# Side-chain substitutions in a minibinder against a SnoaL-like domain

The binder covers a mixed surface on its target, a SnoaL-like domain-containing protein from Alphaproteobacteria. A helical stretch presents acidic, small and aromatic side chains, and a neighboring loop carries both hydrophobic and polar ones. The binder is a helical miniprotein of 79 residues.

Target sequence: MAATMEALMNKSELLKEWYARVWEQGDVEAIDQFFAQDTMAEGLIPEMQVGADDFRDFVSAFRYHLGDIRVDIPKTIENGDWLSAILHVHTSRADNGAPIEVTGQVMARYKDGKIVEAYNQFDLISLFEQLGQMPADTLPICMTGQRLEWR

Starting binder sequence: NSHLKPLSSDDPEFRAVYEVAVEFMNALVDGASDERLDAISARLLELAKAVKNEQVGAYGRFGYRVIEKLREKARARRQ

Here is the predicted structure of the unmutated complex.
């Protein structure tokens, strides 16, 4: 009886494989190989937990607007069942090829080689600025105490 | 007001879904009636189910979920 690839991988390797399969390769159906059934993801949209079907839609929708995606994991900290990781995401705008770089963090708890809970924090303001959906310099403008208003 | 613009696409299916999603969001911001919002919401979901491109369908379904969440928050703030 041969062990599976996932059974031989440590948490950092499992996390890297998760981003490679689902985000880099677009294999959204692979989510069940990395997450325990009924696991809910947090941190993507405030006050919204997303299940597997919503997460597949989220991944597919975001990838539509992006070029090739590469996820680097420059740092991890592991303690017991938990892995915390810093993420560097490299991609581009699908519309014009302009490069995009986004940083984020994830804290995930593993059981039996699968994620049973995860907490995400990505620099979405920077992402949407680079996508052309928010005004340039949104964060530093707000840091001066000014309010951005819809027009 | 602001009209949301697509990032990039000449795909007719995407443009069709995008235009309904933008109509939904603009109607919400403009304070449209629940009847109007329900009608646009139903059109968005029907269109998202009908498109052939899976990513465009996902865009429509996720956009629906986000806008309905915003609608729920707006309703909760009214007295």
């Amino acid at each position: 009886m041969a062990a599976t690839m996932e059974a031989l991988m440590n948490k950092s390797e499992l996390l890297k494989e998760w981003y490679a399969r689902v985000w880099e390769q677009g294999d959204v159906e692979a989510i069940d190989q990395f997450f325990a059934q009924d696991t809910m993801a947090e941190g993507l949209i405030p006050e919204m937990q997303v299940g597997a079907d919503d997460f597949r839609d989220f991944v597919s929708a975001f990838r539509y607007h992006l070029g090739d995606i590469r996820v680097d994991i420059p740092k991890t900290i592991e303690n017991g069942d938990w892995l915390s990781a810093i993420l560097h995401v490299h991609t581009s705008r699908a519309d014009n090829g302009a490069p995009i770089e986004v940083t984020g963090q994830v804290m995930a708890r593993y059981k039996d080689g699968k994620i049973v809970e995860a907490y995400n924090q990505f620099d979405l303001i920077s992402l949407f600025e680079q996508l052309g959906q928010m005004p340039a310099d949104t964060l530093p403008i707000c840091m001066t105490g000014q309010r951005l208003e819809w027009r | 007001n602001s009209h949301l613009k697509p990032l990039s696409s000449d795909d007719p299916e995407f443009r069709a879904v995008y235009e309904v999603a933008v109509e939904f969001m603009n109607a919400l911001v403009d304070g449209a009636s629940d009847e109007r919002l329900d009608a646009i919401s139903a059109r968005l979901l029907e269109l998202a189910k009908a498109v052939k491109n899976e990513q465009v369908g996902a865009y429509g379904r996720f956009g629906y979920r986000v806008i309905e969440k915003l609608r729920e928050k707006a309703r909760a703030r009214r007295q």

All structures and effects on binding described here are computed rather than measured, and they may be mistaken.

At the start, the binder's third helix supplies most of the interface. Its Arg61, Arg65 and Lys73 form salt bridges with target Asp57, Asp54 and Glu47, respectively, while its Phe62 lies against target Ile45, Asp57 and Phe58. The binder's N-terminal loop and first helix meet the region around target Tyr64 and His65.

Each design is made from, and compared with, the current lead: the best sequence so far, initially the starting binder. Substitutions carry forward only when a design becomes the lead.

## Design 1: Tyr59 to Ile

Changing Tyr59 to Ile in the binder's third helix makes predicted binding much stronger. The tyrosine only grazes target Ala61 and His65, whereas isoleucine packs against target Ala61 and Tyr64, although binder Ser9 loses its packing on that ring. A compact, branched hydrophobic side chain probably fits this patch better than a long phenolic one. This design becomes the current lead.

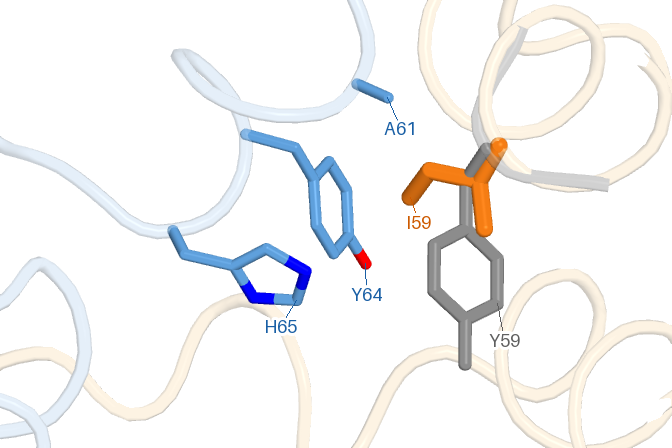
Binder Tyr59 to Ile, with the old side chain in gray, the new one in orange, and target Ala61, Tyr64 and His65 in blue. The close-ups each come from a single predicted structure, whose polar contacts are dashed; some don't hold up in repeat predictions, and the text doesn't count them.

## Design 2: Leu4 to Phe

Leu4 to Phe, in the binder's N-terminal loop, leaves predicted affinity essentially unchanged. Neither side chain keeps a steady hold on the target here, so the larger ring adds no evident interface.

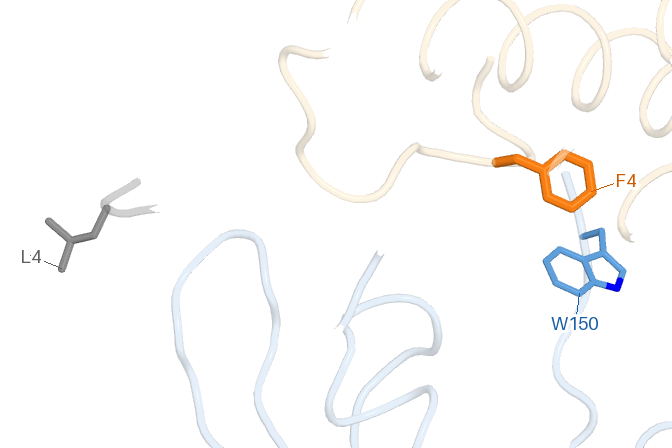
Binder Leu4 to Phe near target Trp150, with the old binder superimposed on the new pose.

## Design 3: Arg61 to Asn

With Arg61 changed to Asn in the third helix, the binder ranks far lower. Arginine lies against target Asp57 and pairs with its negative charge. The asparagine variant cannot be placed reliably on the target, so its contacts are unknown, but a short, neutral amide cannot supply that salt bridge.

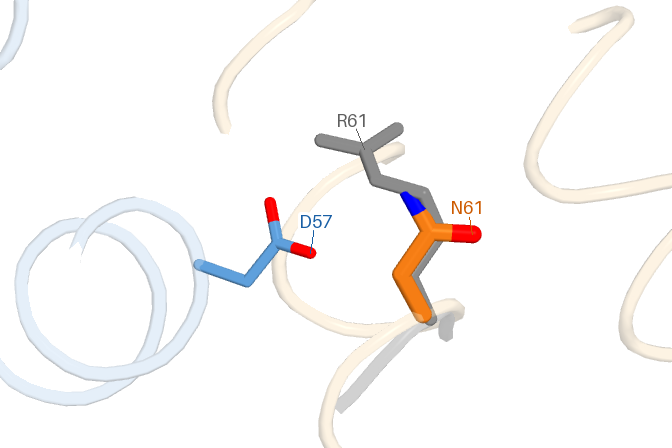
Binder Arg61 to Asn, shown with target Asp57.

## Design 4: Lys69 to Phe

Substituting Lys69 to Phe, farther along the binder's third helix, gives higher predicted affinity. Lysine scarcely reaches target Glu47 and Met48, while phenylalanine rests against both and against target Ile45. Binder Phe62 gives up its own contact with that isoleucine, but covering the loop's nonpolar surface with a ring appears to be worth more. The new lead carries Ile59 and Phe69.

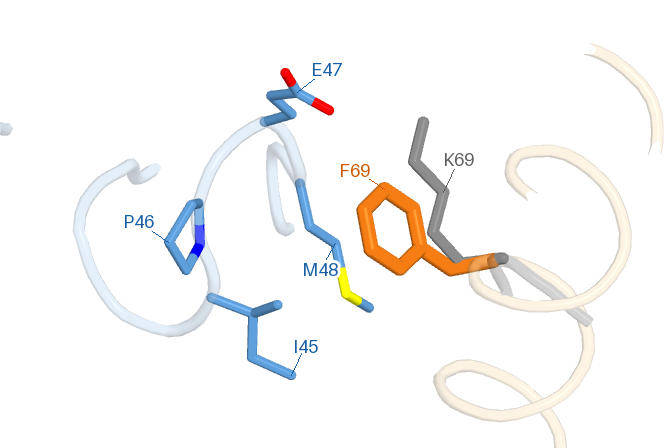
Binder Lys69 to Phe beside target Ile45, Pro46, Glu47 and Met48.

## Design 5: Ala58 to Arg

Ala58 to Arg, in the binder's third helix, makes predicted binding much weaker. Alanine sits against target Asp57, Ser60 and Ala61. Arginine forms salt bridges with target Glu29 and Asp57, but loses target Ala61 and approaches the positive charge of target Arg56. Binder Glu54 also comes near the like charge of target Glu29, and binder Asp11 loses a hydrogen bond to target Tyr64. Crowding and repulsion plausibly outweigh the new ion pairs.

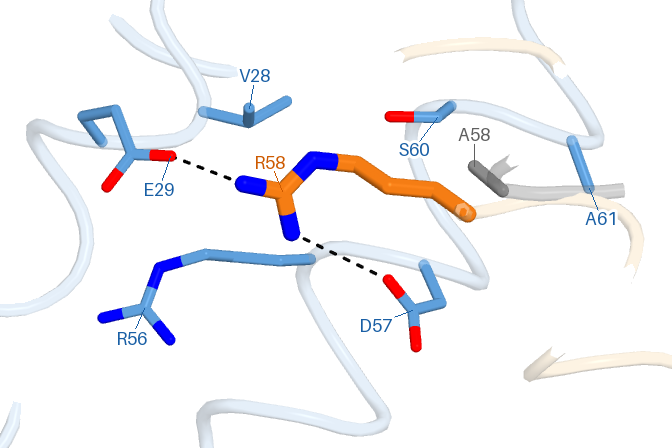
Binder Ala58 to Arg among target Val28, Glu29, Arg56, Asp57, Ser60 and Ala61.

## Design 6: Ala58 to Tyr

At the same binder position, Ala58 to Tyr ranks far below the current lead. No dependable bound arrangement emerges to compare with alanine's fit against target Asp57, Ser60 and Ala61. Since arginine and tyrosine differ in charge but share bulk, lack of room is the simplest inference.

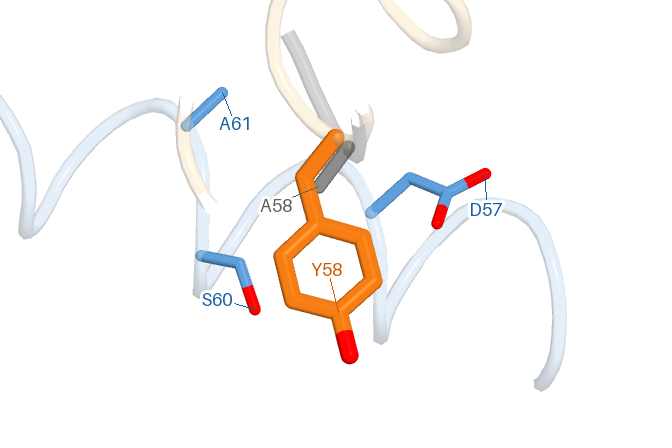
Binder Ala58 to Tyr, shown with target Asp57, Ser60 and Ala61.

## Design 7: Arg61 to Ser

When binder Arg61 changes to Ser, predicted affinity is much lower. Serine still touches target Asp57, but the salt bridge is gone, and a new contact between binder Phe62 and target Met48 does not make up the difference. Merely touching the aspartate seems a poor replacement for pairing with its charge.

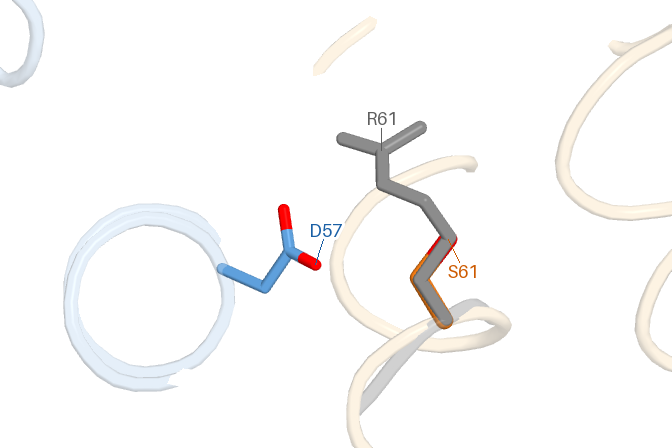
Binder Arg61 to Ser opposite target Asp57.

## Design 8: Phe62 to Met

Phe62 to Met, in the binder's third helix, gives weaker predicted binding. Both side chains lie against target Asp57 and Phe58, so the contacts alone do not explain the result. A rigid aromatic ring may fill this space better than a flexible thioether chain.

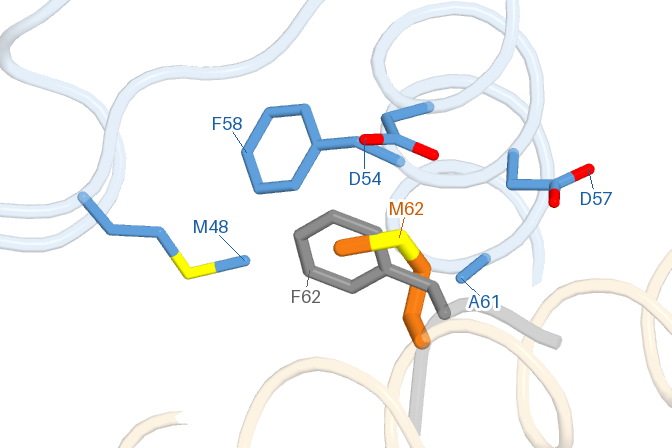
Binder Phe62 to Met with target Met48, Asp54, Asp57, Phe58 and Ala61.

## Design 9: Ser8 to Asn and Phe69 to Gly

A design combining Ser8 to Asn in the binder's N-terminal loop with Phe69 to Gly in its third helix ranks lower. Asparagine touches target Tyr64 just as serine does, but glycine loses the ring's packing against target Ile45, Glu47 and Met48. Neighbors adjust: binder Phe62 trades target Asp57 for Ile45, binder Val66 leaves that isoleucine, and binder Lys73 meets target Glu47. The missing ring and glycine's poor helix propensity are plausible causes, though neither substitution is tested alone.

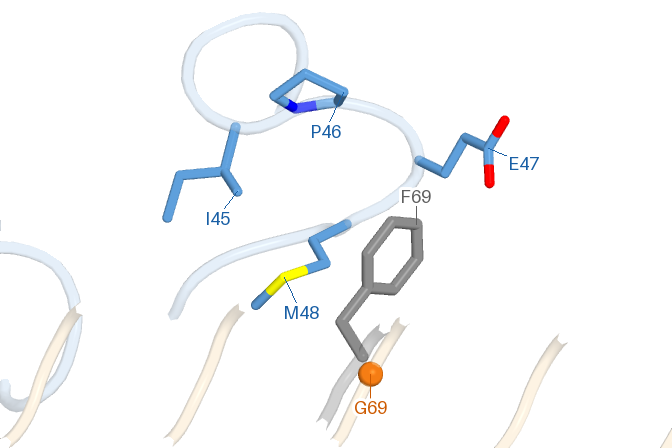
Binder Phe69 to Gly beside target Ile45, Pro46, Glu47 and Met48.

## Design 10: Gln55 to Ile and Arg61 to Lys

Together, Gln55 to Ile and Arg61 to Lys in the binder's third helix lower predicted affinity sharply. Isoleucine stays against target Tyr64 but cannot reproduce glutamine's hydrogen bond to the backbone of target Ser60. Lysine touches target Asp57 yet forms no salt bridge, despite its positive charge. Binder Ala58 also loses target Ser60, and binder Ser9 replaces Asp11 in hydrogen bonding to target Tyr64. Either substitution, or both, could be responsible.

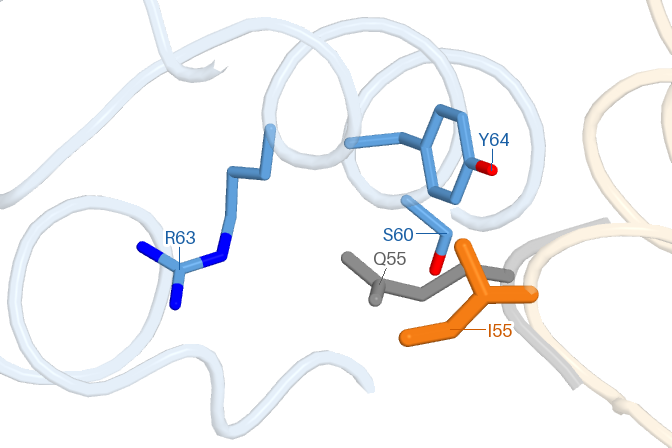
Binder Gln55 to Ile with target Ser60, Arg63 and Tyr64.

## Design 11: Phe69 to Arg

Changing binder Phe69 to Arg weakens predicted binding. Arginine touches target Met48 and hydrogen bonds to the backbone of target Glu47, but leaves target Ile45 to binder Phe62. As with the original lysine, a flexible, charged side chain appears to cover this loop less well than an aromatic ring.

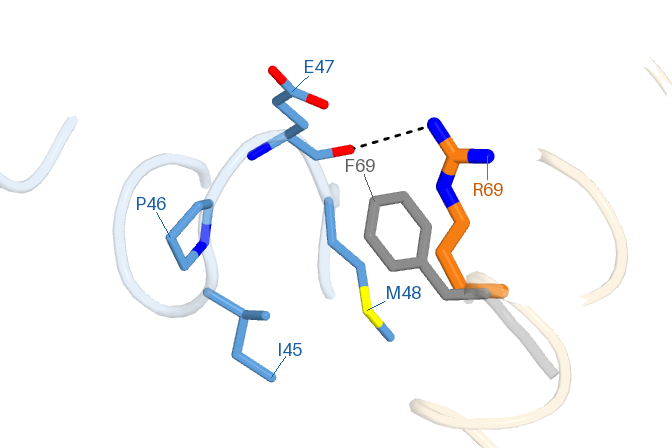
Binder Phe69 to Arg next to target Ile45, Pro46, Glu47 and Met48.

## Design 12: Gln55 to Asp and Ile59 to His

With Gln55 to Asp and Ile59 to His, both in the third helix, the binder ranks lower. The shorter aspartate keeps contact with target Tyr64 but lacks the hydrogen bond to the backbone of target Ser60. Histidine retains target Ala61 and hydrogen bonds to target His65, while losing isoleucine's packing against target Tyr64. Elsewhere, binder Ser9 gains a hydrogen bond to that tyrosine and binder Ala58 loses target Ser60. The new polar contacts apparently do not repay the losses, but the cost cannot be divided between the substitutions.

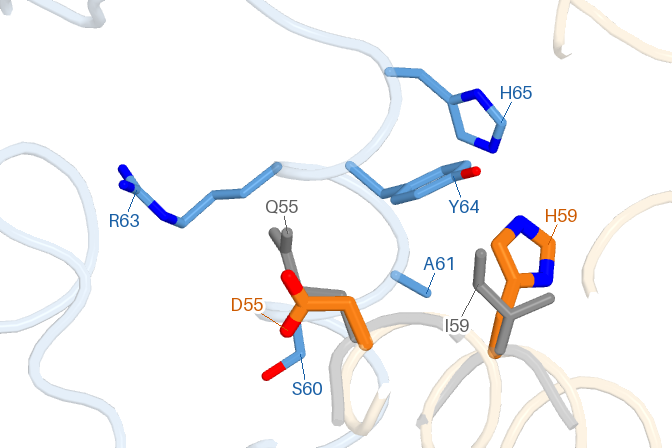
Binder Gln55 to Asp and Ile59 to His with target Ser60, Ala61, Arg63, Tyr64 and His65.

## Design 13: Ser8 to Pro and Ala50 to Thr

Ser8 to Pro in the binder's N-terminal loop and Ala50 to Thr in its second helix leave predicted binding about the same. Proline gives up serine's contact with target Tyr64, which suggests that this contact matters little. Binder position 50 has no lasting contact with the target in either form.

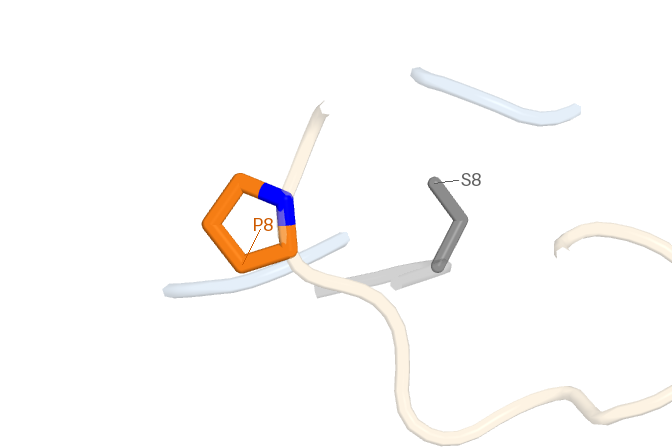
Binder Ser8 to Pro, with the old binder superimposed on the new pose and no target residue near enough to draw.

## Design 14: Phe69 to Trp

The binder with Phe69 changed to Trp ranks about level with the current lead. Tryptophan covers the same target residues, Ile45, Glu47 and Met48, and binder Ser8 gains a hydrogen bond to target His65. The target loop seems to accept either aromatic side chain without rewarding extra size. The lead keeps Phe69.

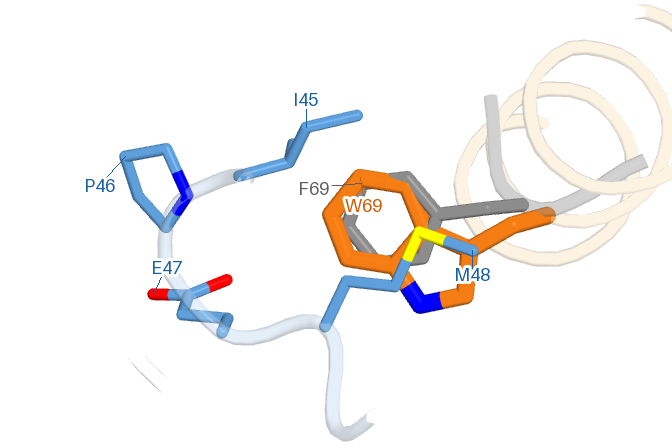
Binder Phe69 to Trp beside target Ile45, Pro46, Glu47 and Met48.

## Design 15: Pro6 to Val

Pro6 to Val, in the binder's N-terminal loop, makes no appreciable difference to predicted affinity. Neither residue engages the target consistently, and proline's restraint on the backbone appears dispensable here.

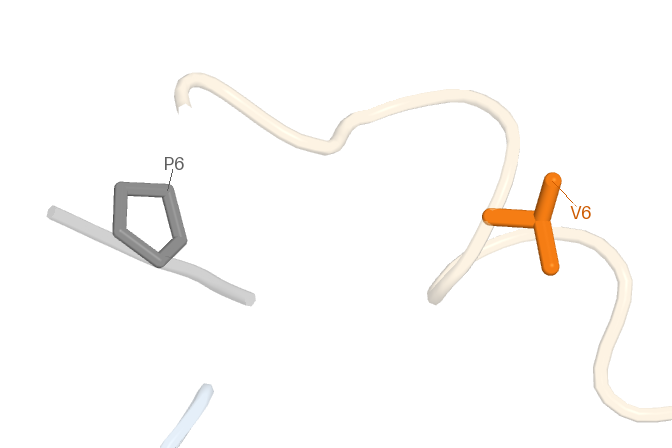
Binder Pro6 to Val, with the old binder overlaid on the new pose and no target residue close enough to show.

## Design 16: Leu4 to Phe and Tyr18 to Ala

Pairing Leu4 to Phe in the binder's N-terminal loop with Tyr18 to Ala in its first helix makes predicted binding stronger. Phenylalanine now packs against target Trp150, where leucine has no steady partner. Binder position 18 makes no lasting target contact before or after.

Because Leu4 to Phe alone changes little in design 2, the gain appears to depend on Tyr18 to Ala. Removing the bulky tyrosine may let the binder loop bring its ring to the tryptophan, but alanine is not tested alone and could act independently. Both substitutions join Ile59 and Phe69 in the current lead.

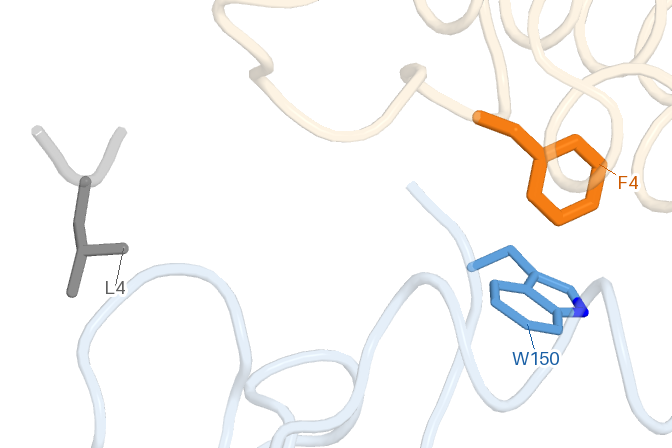
Binder Leu4 to Phe with target Trp150, the old binder being superimposed on the new pose.

## Design 17: Phe14 to Ile and Val66 to Met

Phe14 to Ile in the binder's first helix, together with Val66 to Met in its third, gives much lower predicted affinity. Phenylalanine spans target Tyr64 and His65, whereas isoleucine reaches only the tyrosine. Methionine, like valine, touches target Ile45. Binder Phe4 also loses target Trp150, and binder Leu7 loses target Gln133. This suggests a disturbance spreading to the N-terminal loop, though it cannot be assigned to either substitution.

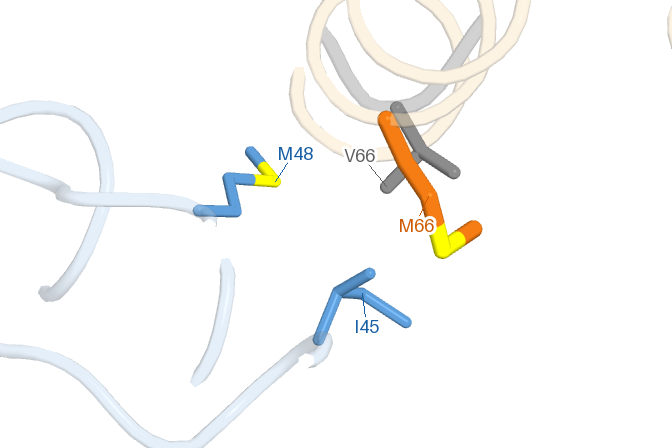
Binder Val66 to Met near target Ile45 and Met48.

## Design 18: Ser8 to Pro

On its own, binder Ser8 to Pro ranks about the same as the current lead. In this background, neither serine nor proline holds a contact with the target, consistent with a tolerant loop position. Serine stays.

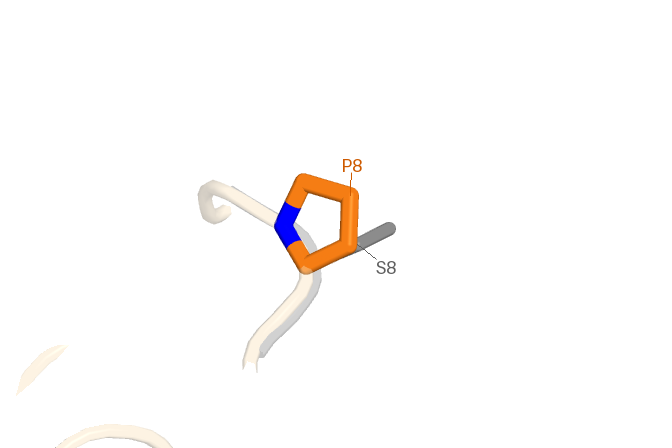
Binder Ser8 to Pro, with no target residue near enough to draw.

## Design 19: Asn53 to Met and Arg61 to Tyr

Combining Asn53 to Met, in the loop before the binder's third helix, with Arg61 to Tyr makes predicted binding far weaker. Binder position 53 only brushes target Tyr64 in either form. The new tyrosine lies against target Asp57 without a salt bridge, and binder Phe62 loses contact with target Leu44. Loss of the ion pair would fit the other arginine replacements, although a contribution from methionine cannot be excluded.

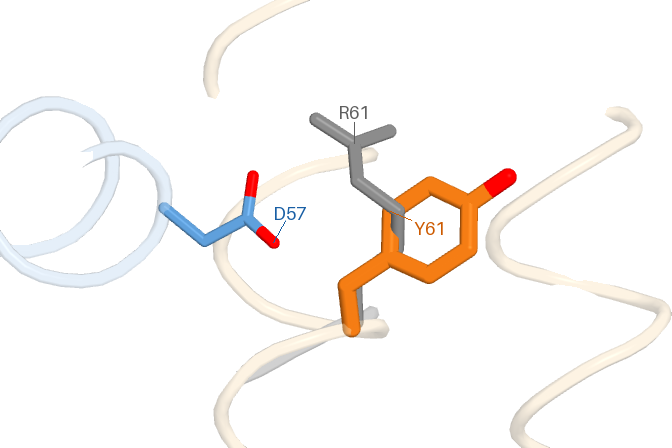
Binder Arg61 to Tyr opposite target Asp57.

## The resulting binder

Design 16 is the best of the series and ranks far higher than the start. It carries Leu4 to Phe, Tyr18 to Ala, Tyr59 to Ile and Lys69 to Phe, and its interface is modelled with confidence.

Final binder sequence: NSHFKPLSSDDPEFRAVAEVAVEFMNALVDGASDERLDAISARLLELAKAVKNEQVGAIGRFGYRVIEFLREKARARRQ

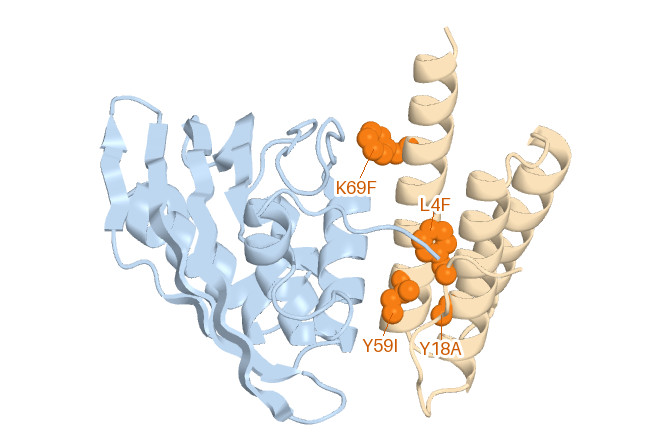
The whole final complex, with the target in pale blue, the binder in pale orange and the side chains that differ from the start as orange spheres.

## What this target wants from a binder

The predictions favor a binder helix that matches each part of the target surface in turn. Opposite target Asp57, they favor arginine at binder position 61: every design replacing it ranks far lower, including a double substitution with lysine. Binder Arg65 pairs similarly with target Asp54, though its importance is untested. Binder position 58 does best with a small side chain, alanine, and position 59 with hydrophobic isoleucine against target Ala61 and Tyr64.

Aromatic rings are favored farther along the helix: phenylalanine over methionine at binder position 62, against target Phe58, and phenylalanine or tryptophan at position 69, over target Ile45, Glu47 and Met48.

Evidence from paired substitutions is less direct. It supports keeping binder Gln55 for its hydrogen bond to the backbone of target Ser60, binder Phe14 against target Tyr64 and His65, and binder Val66 against target Ile45. It also favors binder Ala18 together with Phe4, which then reaches target Trp150. Binder positions 6, 8 and 50 appear tolerant.

The predictions argue against bulk at binder position 58, loss of the salt bridge at 61, and flexible, positively charged side chains at 69. They also suggest that a new hydrogen bond or salt bridge is a poor trade here when it displaces well-fitted nonpolar packing.